# Mutating a nanobody against a helix-turn-helix domain

The binder covers a mostly helical surface, along with the adjoining loops, where nonpolar side chains lie among charged ones and exposed backbone. This surface belongs to a helix-turn-helix domain protein from unclassified Candidatus Hydrogenedentes, and the sequence may be just one domain of it. All structures and effects here come from comparing computed models, not from measurement.

Target: MEKLIDVREVAKVLGVSTRKVWAMRDAGYMPMPVKLGGSVRWLESALSEWLRNGAPDCRKMKGGQYGR

Starting nanobody: QVQLQESGGGLVMTGGSLRLSCAVSGRTSSILAMAWFRQAPGKEREFVSGMMVGSGFTYSADSVKDRFTISRDKTKNTVYLQMNSLKPEDTAVYYCAAKLRDDDFFSLRLNNIDYWGQGTQVTVSS

Predicted starting complex, target first:
Amino acid sequence: MEKLIDVREVAKVLGVSTRKVWAMRDAGYMPMPVKLGGSVRWLESALSEWLRNGAPDCRKMKGGQYGR
Amino acid sequence: QVQLQESGGGLVMTGGSLRLSCAVSGRTSSILAMAWFRQAPGKEREFVSGMMVGSGFTYSADSVKDRFTISRDKTKNTVYLQMNSLKPEDTAVYYCAAKLRDDDFFSLRLNNIDYWGQGTQVTVSS
Repeated sequence: MEKLIDVREVAKVLGVSTRKVWAMRDAGYMPMPVKLGGSVRWLESALSEWLRNGAPDCRKMKGGQYGR
Repeated sequence: QVQLQESGGGLVMTGGSLRLSCAVSGRTSSILAMAWFRQAPGKEREFVSGMMVGSGFTYSADSVKDRFTISRDKTKNTVYLQMNSLKPEDTAVYYCAAKLRDDDFFSLRLNNIDYWGQGTQVTVSS
């Protein structure tokens, strides 16, 4: 089952503020979120994939391979 | 400022289990993530398993995710790697690693490891 998490859960996972999560998203450093209605969410599996690759700067990655 | 000491390595038969320990000392409050890496003979050091220290969220390489589990005992300042169903290809020197929080507001840079342990040898025989 694909789990979707909001900015507060992402911040908790990463040990950073929600402000930093938004800053990283806005600068393109994080995996692409999904929009559900007016909500912004992330797939937990995409976050996990990003972390195991060293939380790379997603602007520098060609193809943006997440979830593999 | 942070010292990491691995233990628990050794010789084990295929299919067996080992638990590695990493004793963490020094200024541990600045640690963002703890991880295990390994280096097999003739190969580059590779990521095995990691944990975001604040939340306990874990993430592991696909090759080990069903067999290896990272965990932490906060009361002992110790990080563990439980390795089950060991295979000869798991033979390597295993390193404990710590990533500190830094001032980079826009990225985490988890592969820029700040402190490494000295390593512990794991050998899996047929």

Numbering runs sequentially along each chain rather than following an antibody scheme. The nanobody reaches the target mainly through its CDR2 and CDR3 loops. Each step mutates the incumbent, the best design so far, and is compared with it.

## Step 1: Leu108Asn and Asn111Lys

Predicted binding after Leu108Asn and Asn111Lys, both in CDR3, is worse than that of the incumbent. Leu108 packs into a nonpolar patch formed by target Leu14, Met24, Trp50 and Ala55, whereas polar Asn108 holds no steady contact. Lys111 still lies against target Gly54 but lacks asparagine's hydrogen bond to the Asn53 backbone. Binder residues 104 and 105 also lose hold of target Lys20. Either mutation could be responsible, and the starting design stays.

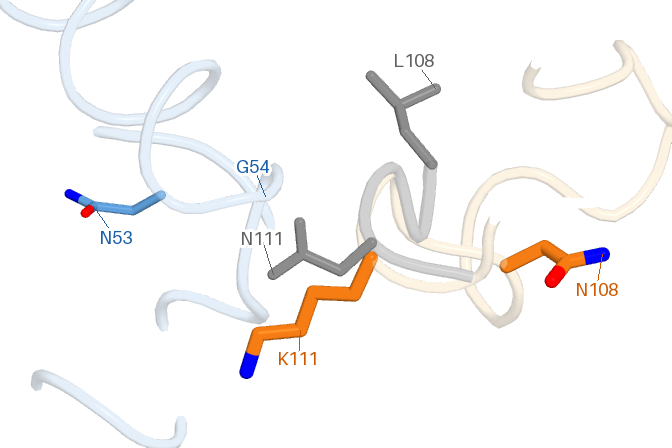
Leu108Asn and Asn111Lys near target Asn53 and Gly54, with the old binder laid onto the new pose, old side chains gray, new ones orange and target residues blue. Dashes in these pictures mark polar contacts in a single prediction; the text counts only contacts that most of the models share.

## Step 2: Ser55Thr and Arg101Tyr

The variant with Ser55Thr in CDR2 and Arg101Tyr in CDR3 is predicted to perform far worse than the incumbent. Ser55 and Arg101 hydrogen-bond to the target backbone at Val13 and Gly15, respectively. The variant cannot be placed reliably, so its contacts are unknown. Threonine's extra methyl may crowd the site, or tyrosine may fail to replace arginine's long, flexible donor.

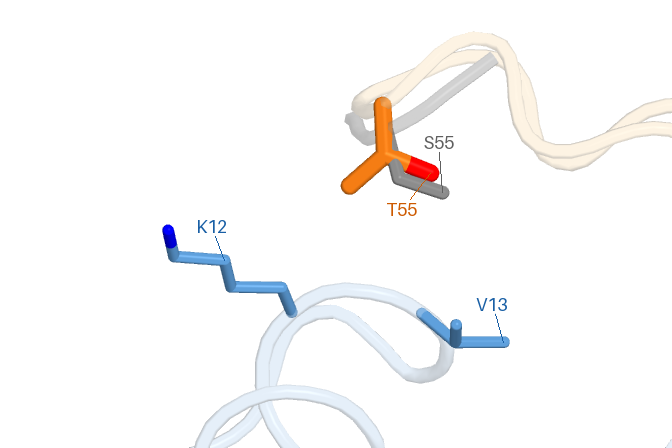
Ser55Thr beside target Lys12 and Val13.

## Step 3: Leu108Val

For Leu108Val, the predicted outcome is a loss of affinity. Valine only grazes target Met24, Trp50, Gly54 and Ala55, and no longer reaches Leu14. It is still nonpolar but one carbon shorter, which suggests that this patch needs reach as well as hydrophobicity.

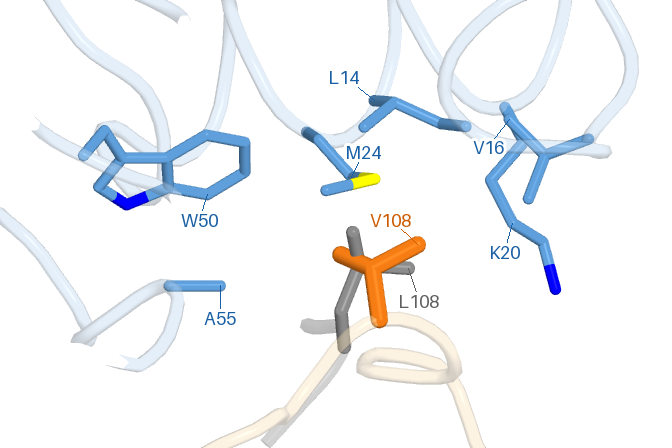
Leu108Val with target Leu14, Met24, Trp50 and Ala55.

## Step 4: Met52Tyr

Met52Tyr changes CDR2, and what follows for modelled binding is severe impairment. Methionine nestles against target Val13, Leu14 and Leu51, while the tyrosine variant yields no trustworthy complex. A flexible chain can mould itself to these aliphatic residues, and a rigid ring with a polar tip probably cannot.

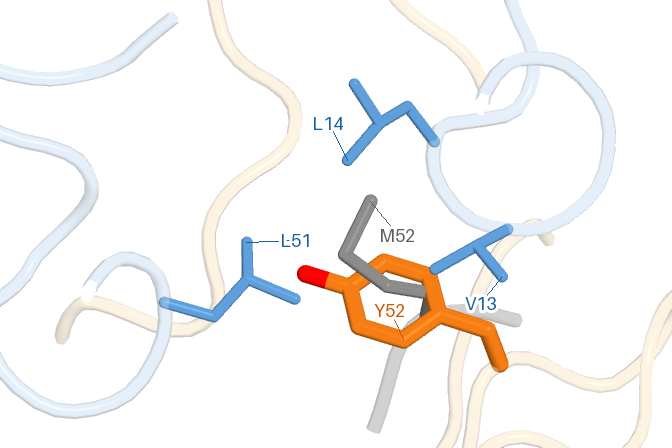
Met52Tyr with target Val13, Leu14 and Leu51.

## Step 5: Phe105Tyr

Predicted binding after Phe105Tyr in CDR3 is on par with that of the incumbent. Phenylalanine rests on target Arg19, Lys20 and Ala23, and tyrosine keeps only Ala23. Binder Leu108 also slips off target Met24. The contacts do not explain why these losses cost so little. The starting design remains the incumbent.

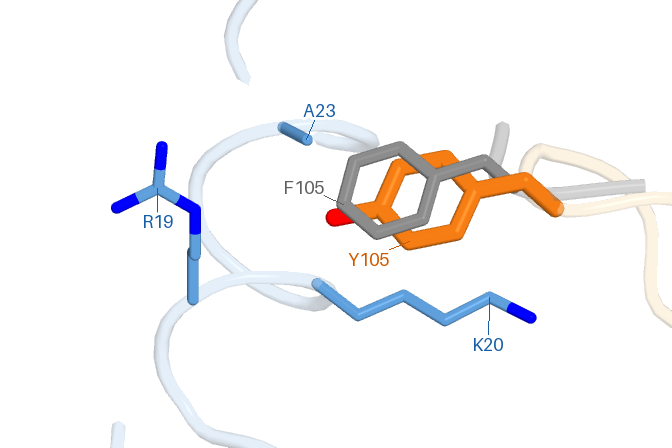
Phe105Tyr beside target Arg19, Lys20 and Ala23.

## Step 6: Phe106Tyr and Leu108Ile

The variant with Phe106Tyr and Leu108Ile in CDR3 is predicted to perform better than the incumbent. Tyr106 keeps target Ala23 but gives up Ala27 and Tyr29. Ile108 retains target Met24, Trp50 and Ala55, though not Leu14, and the backbones of binder residues 108 and 109 now both hydrogen-bond to target Tyr29. The loop may be settling into a better position, although neither mutation can take the credit alone. Both are carried forward.

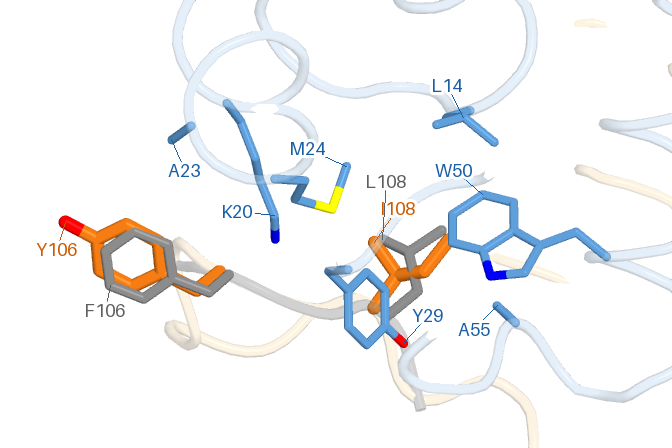
Phe106Tyr and Leu108Ile with target Ala23, Met24, Tyr29, Trp50 and Ala55.

## Step 7: Asn111His

For Asn111His, the prediction is essentially no change in affinity. In the incumbent, Asn111 lies against target Gly54 and shares a backbone-to-backbone hydrogen bond with it. Histidine loses that bond but spreads onto target Asn53, plausibly an even trade. Asparagine stays.

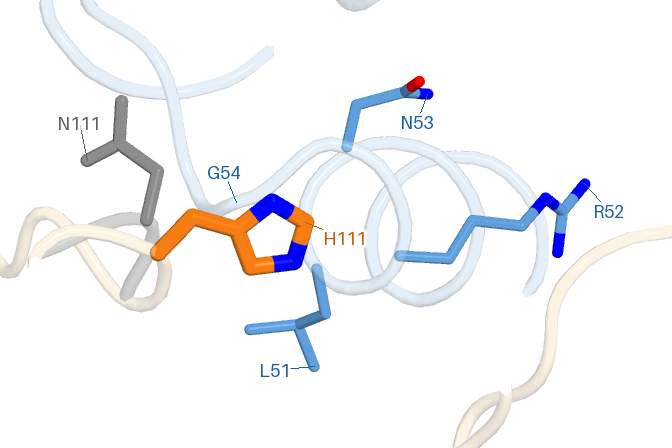
Asn111His near target Asn53 and Gly54.

## Step 8: Asp104Glu

Asp104Glu lengthens an acidic CDR3 side chain, with no net effect on modelled binding. Both residues hydrogen-bond to target Lys20 through their backbone, which likely explains why side-chain length makes little difference. The mutation is not kept.

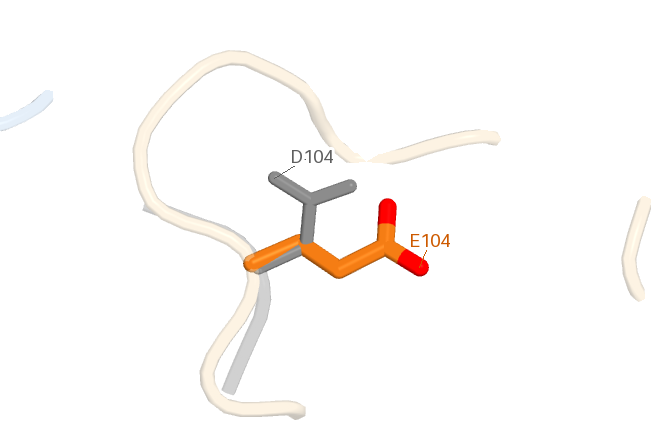
Asp104Glu, with no target residue close enough to be drawn.

## Step 9: Ser55Gln and Tyr59Ser

Predicted binding after Ser55Gln and Tyr59Ser in CDR2 is far worse than that of the incumbent. Ser55 sits against target Val13, and Tyr59 covers target Leu51 and Arg52. The model finds no dependable arrangement for the variant. Glutamine may be too long for serine's place, and serine is too small to supply a ring's packing surface, but their shares of the loss cannot be separated.

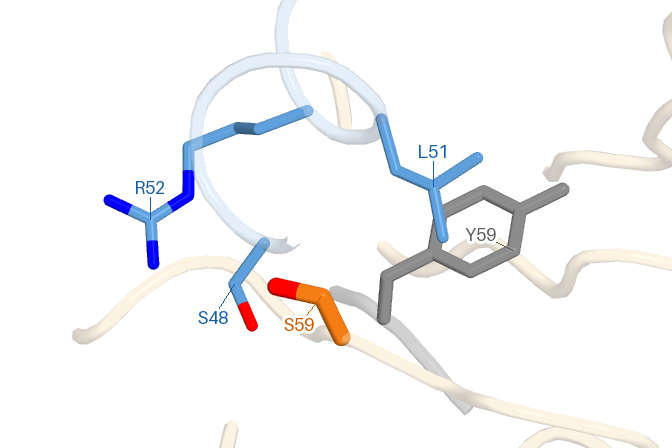
Tyr59Ser with target Ser48, Leu51 and Arg52.

## Step 10: Asn111Tyr

Against the target, the Asn111Tyr variant is predicted to perform better than the incumbent. Like histidine, tyrosine gives up the backbone bond with target Gly54 and lies across Asn53 and Gly54. It also hydrogen-bonds to the target's Arg52 backbone. Glycine leaves the main chain open to a flat ring, and tyrosine's larger ring and hydroxyl may exploit this better than histidine does. This variant becomes the incumbent.

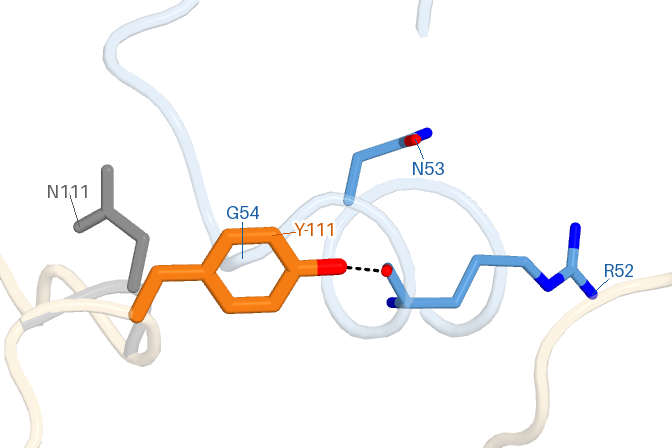
Asn111Tyr with target Arg52, Asn53 and Gly54.

## Step 11: Phe105Tyr and Ile108Asn

For Phe105Tyr with Ile108Asn, the predicted outcome is a large loss of affinity. In the incumbent, Phe105 covers target Arg19, Lys20 and Ala23, and Ile108 touches target Leu14 and Met24. The variant's placement is too uncertain to read. Since Phe105Tyr alone was neutral in an earlier background, suspicion falls on putting a polar amide into the nonpolar patch.

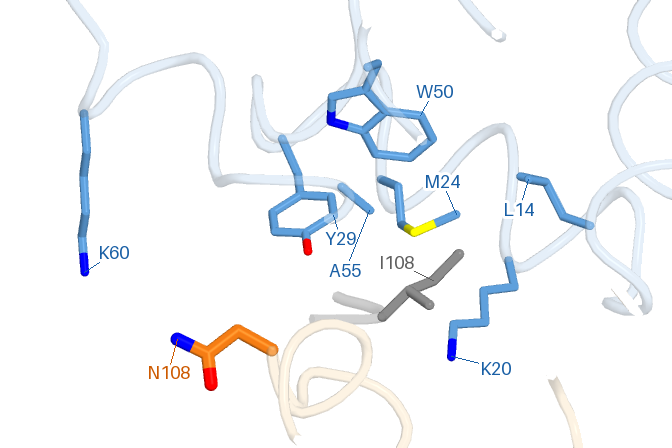
Ile108Asn near target Leu14, Met24, Tyr29 and Trp50, with the variant laid onto the earlier design's pose.

## Step 12: Val53Trp and Phe105Leu

The binder takes Val53Trp in CDR2 and Phe105Leu in CDR3, and modelled binding is enhanced. Neither valine nor tryptophan at 53 makes lasting contact with the target. Leu105 keeps target Lys20 and Ala23 and lets go of Arg19. These contacts do not account for the gain, which could come from either mutation, perhaps through loop shape. Both join the incumbent.

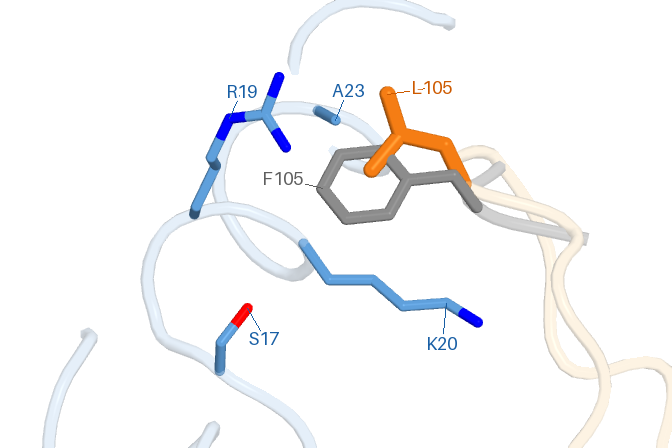
Phe105Leu with target Arg19, Lys20 and Ala23.

## Step 13: Tyr106Phe and Arg109Tyr

Predicted binding after Tyr106Phe and Arg109Tyr in CDR3 is worse than that of the incumbent. Phe106 keeps target Ala23 and regains Ala27. Tyr109 preserves the backbone bond to target Tyr29 and adds packing against Gly54 and Pro56. The added contact brings no benefit, and the cause of the loss is not evident at the interface.

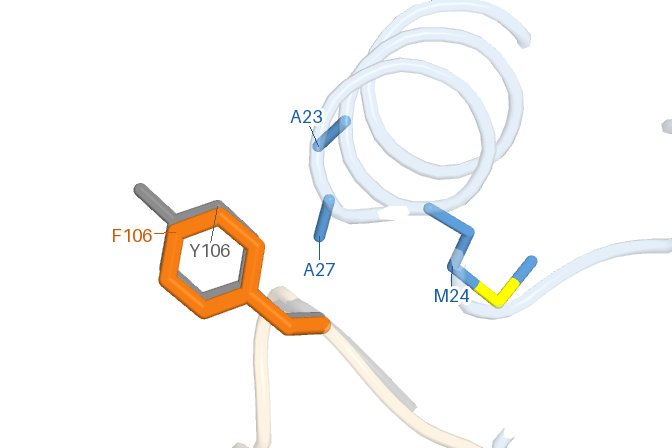
Tyr106Phe beside target Ala23, Met24 and Ala27.

## Step 14: Leu105Tyr and Ile108Val

The variant with Leu105Tyr and Ile108Val is predicted to perform far worse than the incumbent. Tyr105 keeps target Ala23 but loses Lys20. Where Ile108 sits firmly on target Leu14, Met24, Trp50 and Ala55, valine only brushes the patch, and the backbone bonds from binder residues 108 and 109 to target Tyr29 disappear. This fits the idea from step 3 that valine is too short, though Leu105Tyr may contribute.

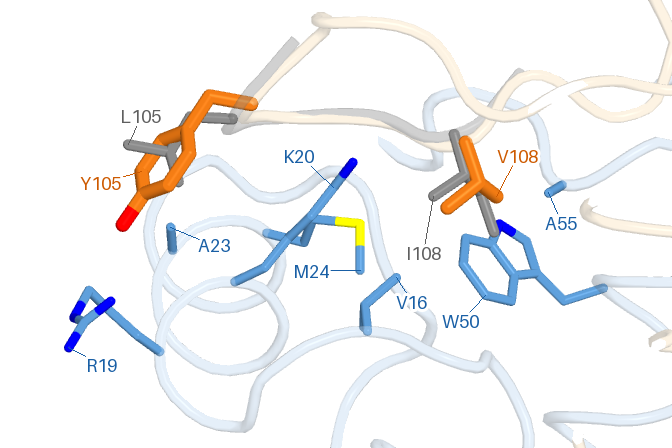
Leu105Tyr and Ile108Val with target Lys20, Ala23, Met24, Trp50 and Ala55.

## Step 15: Tyr59Arg and Leu110Ile

For Tyr59Arg in CDR2 with Leu110Ile in CDR3, the prediction is a steep drop in affinity. Tyr59 lies on target Leu51 and Arg52. Leu110 contacts target Leu51, Gly54 and Ala55 and forms a backbone bond with Gly54. No credible complex emerges for the variant. Arginine would put positive charge beside target Arg52, and isoleucine's branch next to the main chain could disturb the Gly54 bond, so either may be at fault.

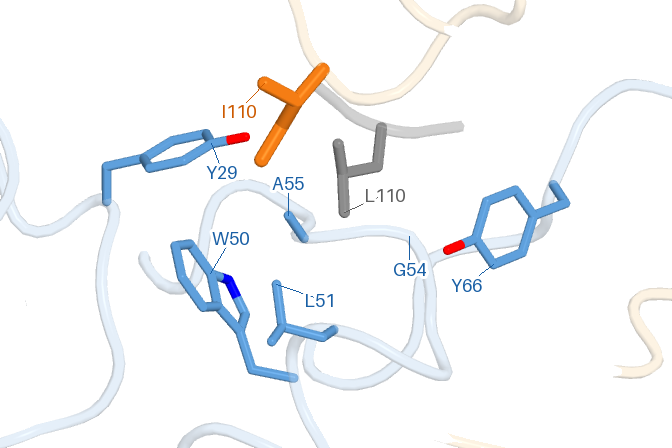
Leu110Ile near target Leu51, Gly54 and Ala55, with the variant laid onto the earlier design's pose.

## Step 16: Phe57Met and Asp102His

Phe57Met in CDR2 and Asp102His in CDR3 together bring a large impairment of modelled binding. Phe57 spans target Val13, Glu44, Ser48 and Leu51, while methionine keeps only Val13 and Leu51. Position 102 just skims target Lys20 with either side chain, though histidine removes a negative charge near it. Binder Ser60 loses a backbone bond to target Arg52, and Asp104 and Ser107 lose theirs to Lys20. New contacts, from binder Leu105 to Lys20 and binder Tyr106 to Tyr29, apparently do not compensate. Lost ring coverage and lost charge are both plausible causes.

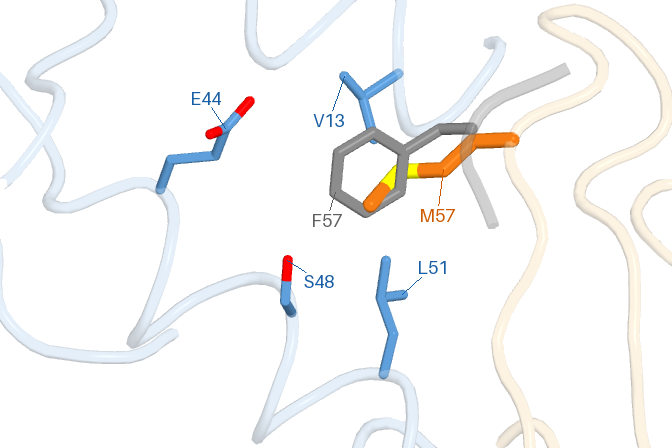
Phe57Met with target Val13, Glu44, Ser48 and Leu51.

## The final design

The best design is the one from step 12, carrying Val53Trp, Phe105Leu, Phe106Tyr, Leu108Ile and Asn111Tyr. It is predicted to bind far better than the start, and its interface is modelled with confidence.

Final nanobody: QVQLQESGGGLVMTGGSLRLSCAVSGRTSSILAMAWFRQAPGKEREFVSGMMWGSGFTYSADSVKDRFTISRDKTKNTVYLQMNSLKPEDTAVYYCAAKLRDDDLYSIRLYNIDYWGQGTQVTVSS

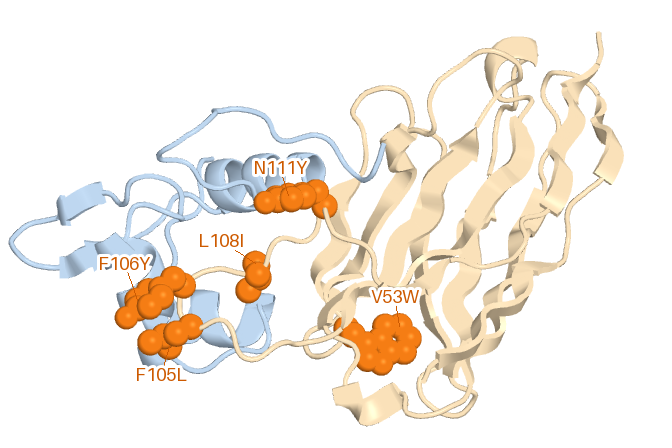
The whole final complex, with the target pale blue, the binder pale orange and side chains that differ from the start as orange spheres.

## What this target wants from a binder

The predictions favor close nonpolar packing at two neighboring sites. Target Leu14, Met24, Trp50 and Ala55 call for leucine or isoleucine at binder position 108, and every variant with shorter valine or polar asparagine there loses ground. Around target Val13 and Leu51, the favored binder residues are flexible Met52, aromatic Phe57 and Tyr59, and Leu110. Binder Ser55 and Arg101 add hydrogen bonds to the target backbone. Of these six, only Met52 is tested alone, so the case for the others is less direct.

The models also favor a CDR3 whose backbone bonds to target Lys20, Tyr29 and Gly54. Tyrosine at binder position 111 is the one gain traced to a single mutation. It still packs on target Gly54 in the final model, though its bond to Arg52 does not persist. Binder Trp53, Leu105 and Tyr106 are supported only as members of pairs, while position 104 accepts either acidic residue.

The predictions argue against shortening position 108 or making it polar, putting a bulky ring at 52, and disturbing the CDR2 residues that touch the target. Extra contacts alone do not guarantee a better predicted binder.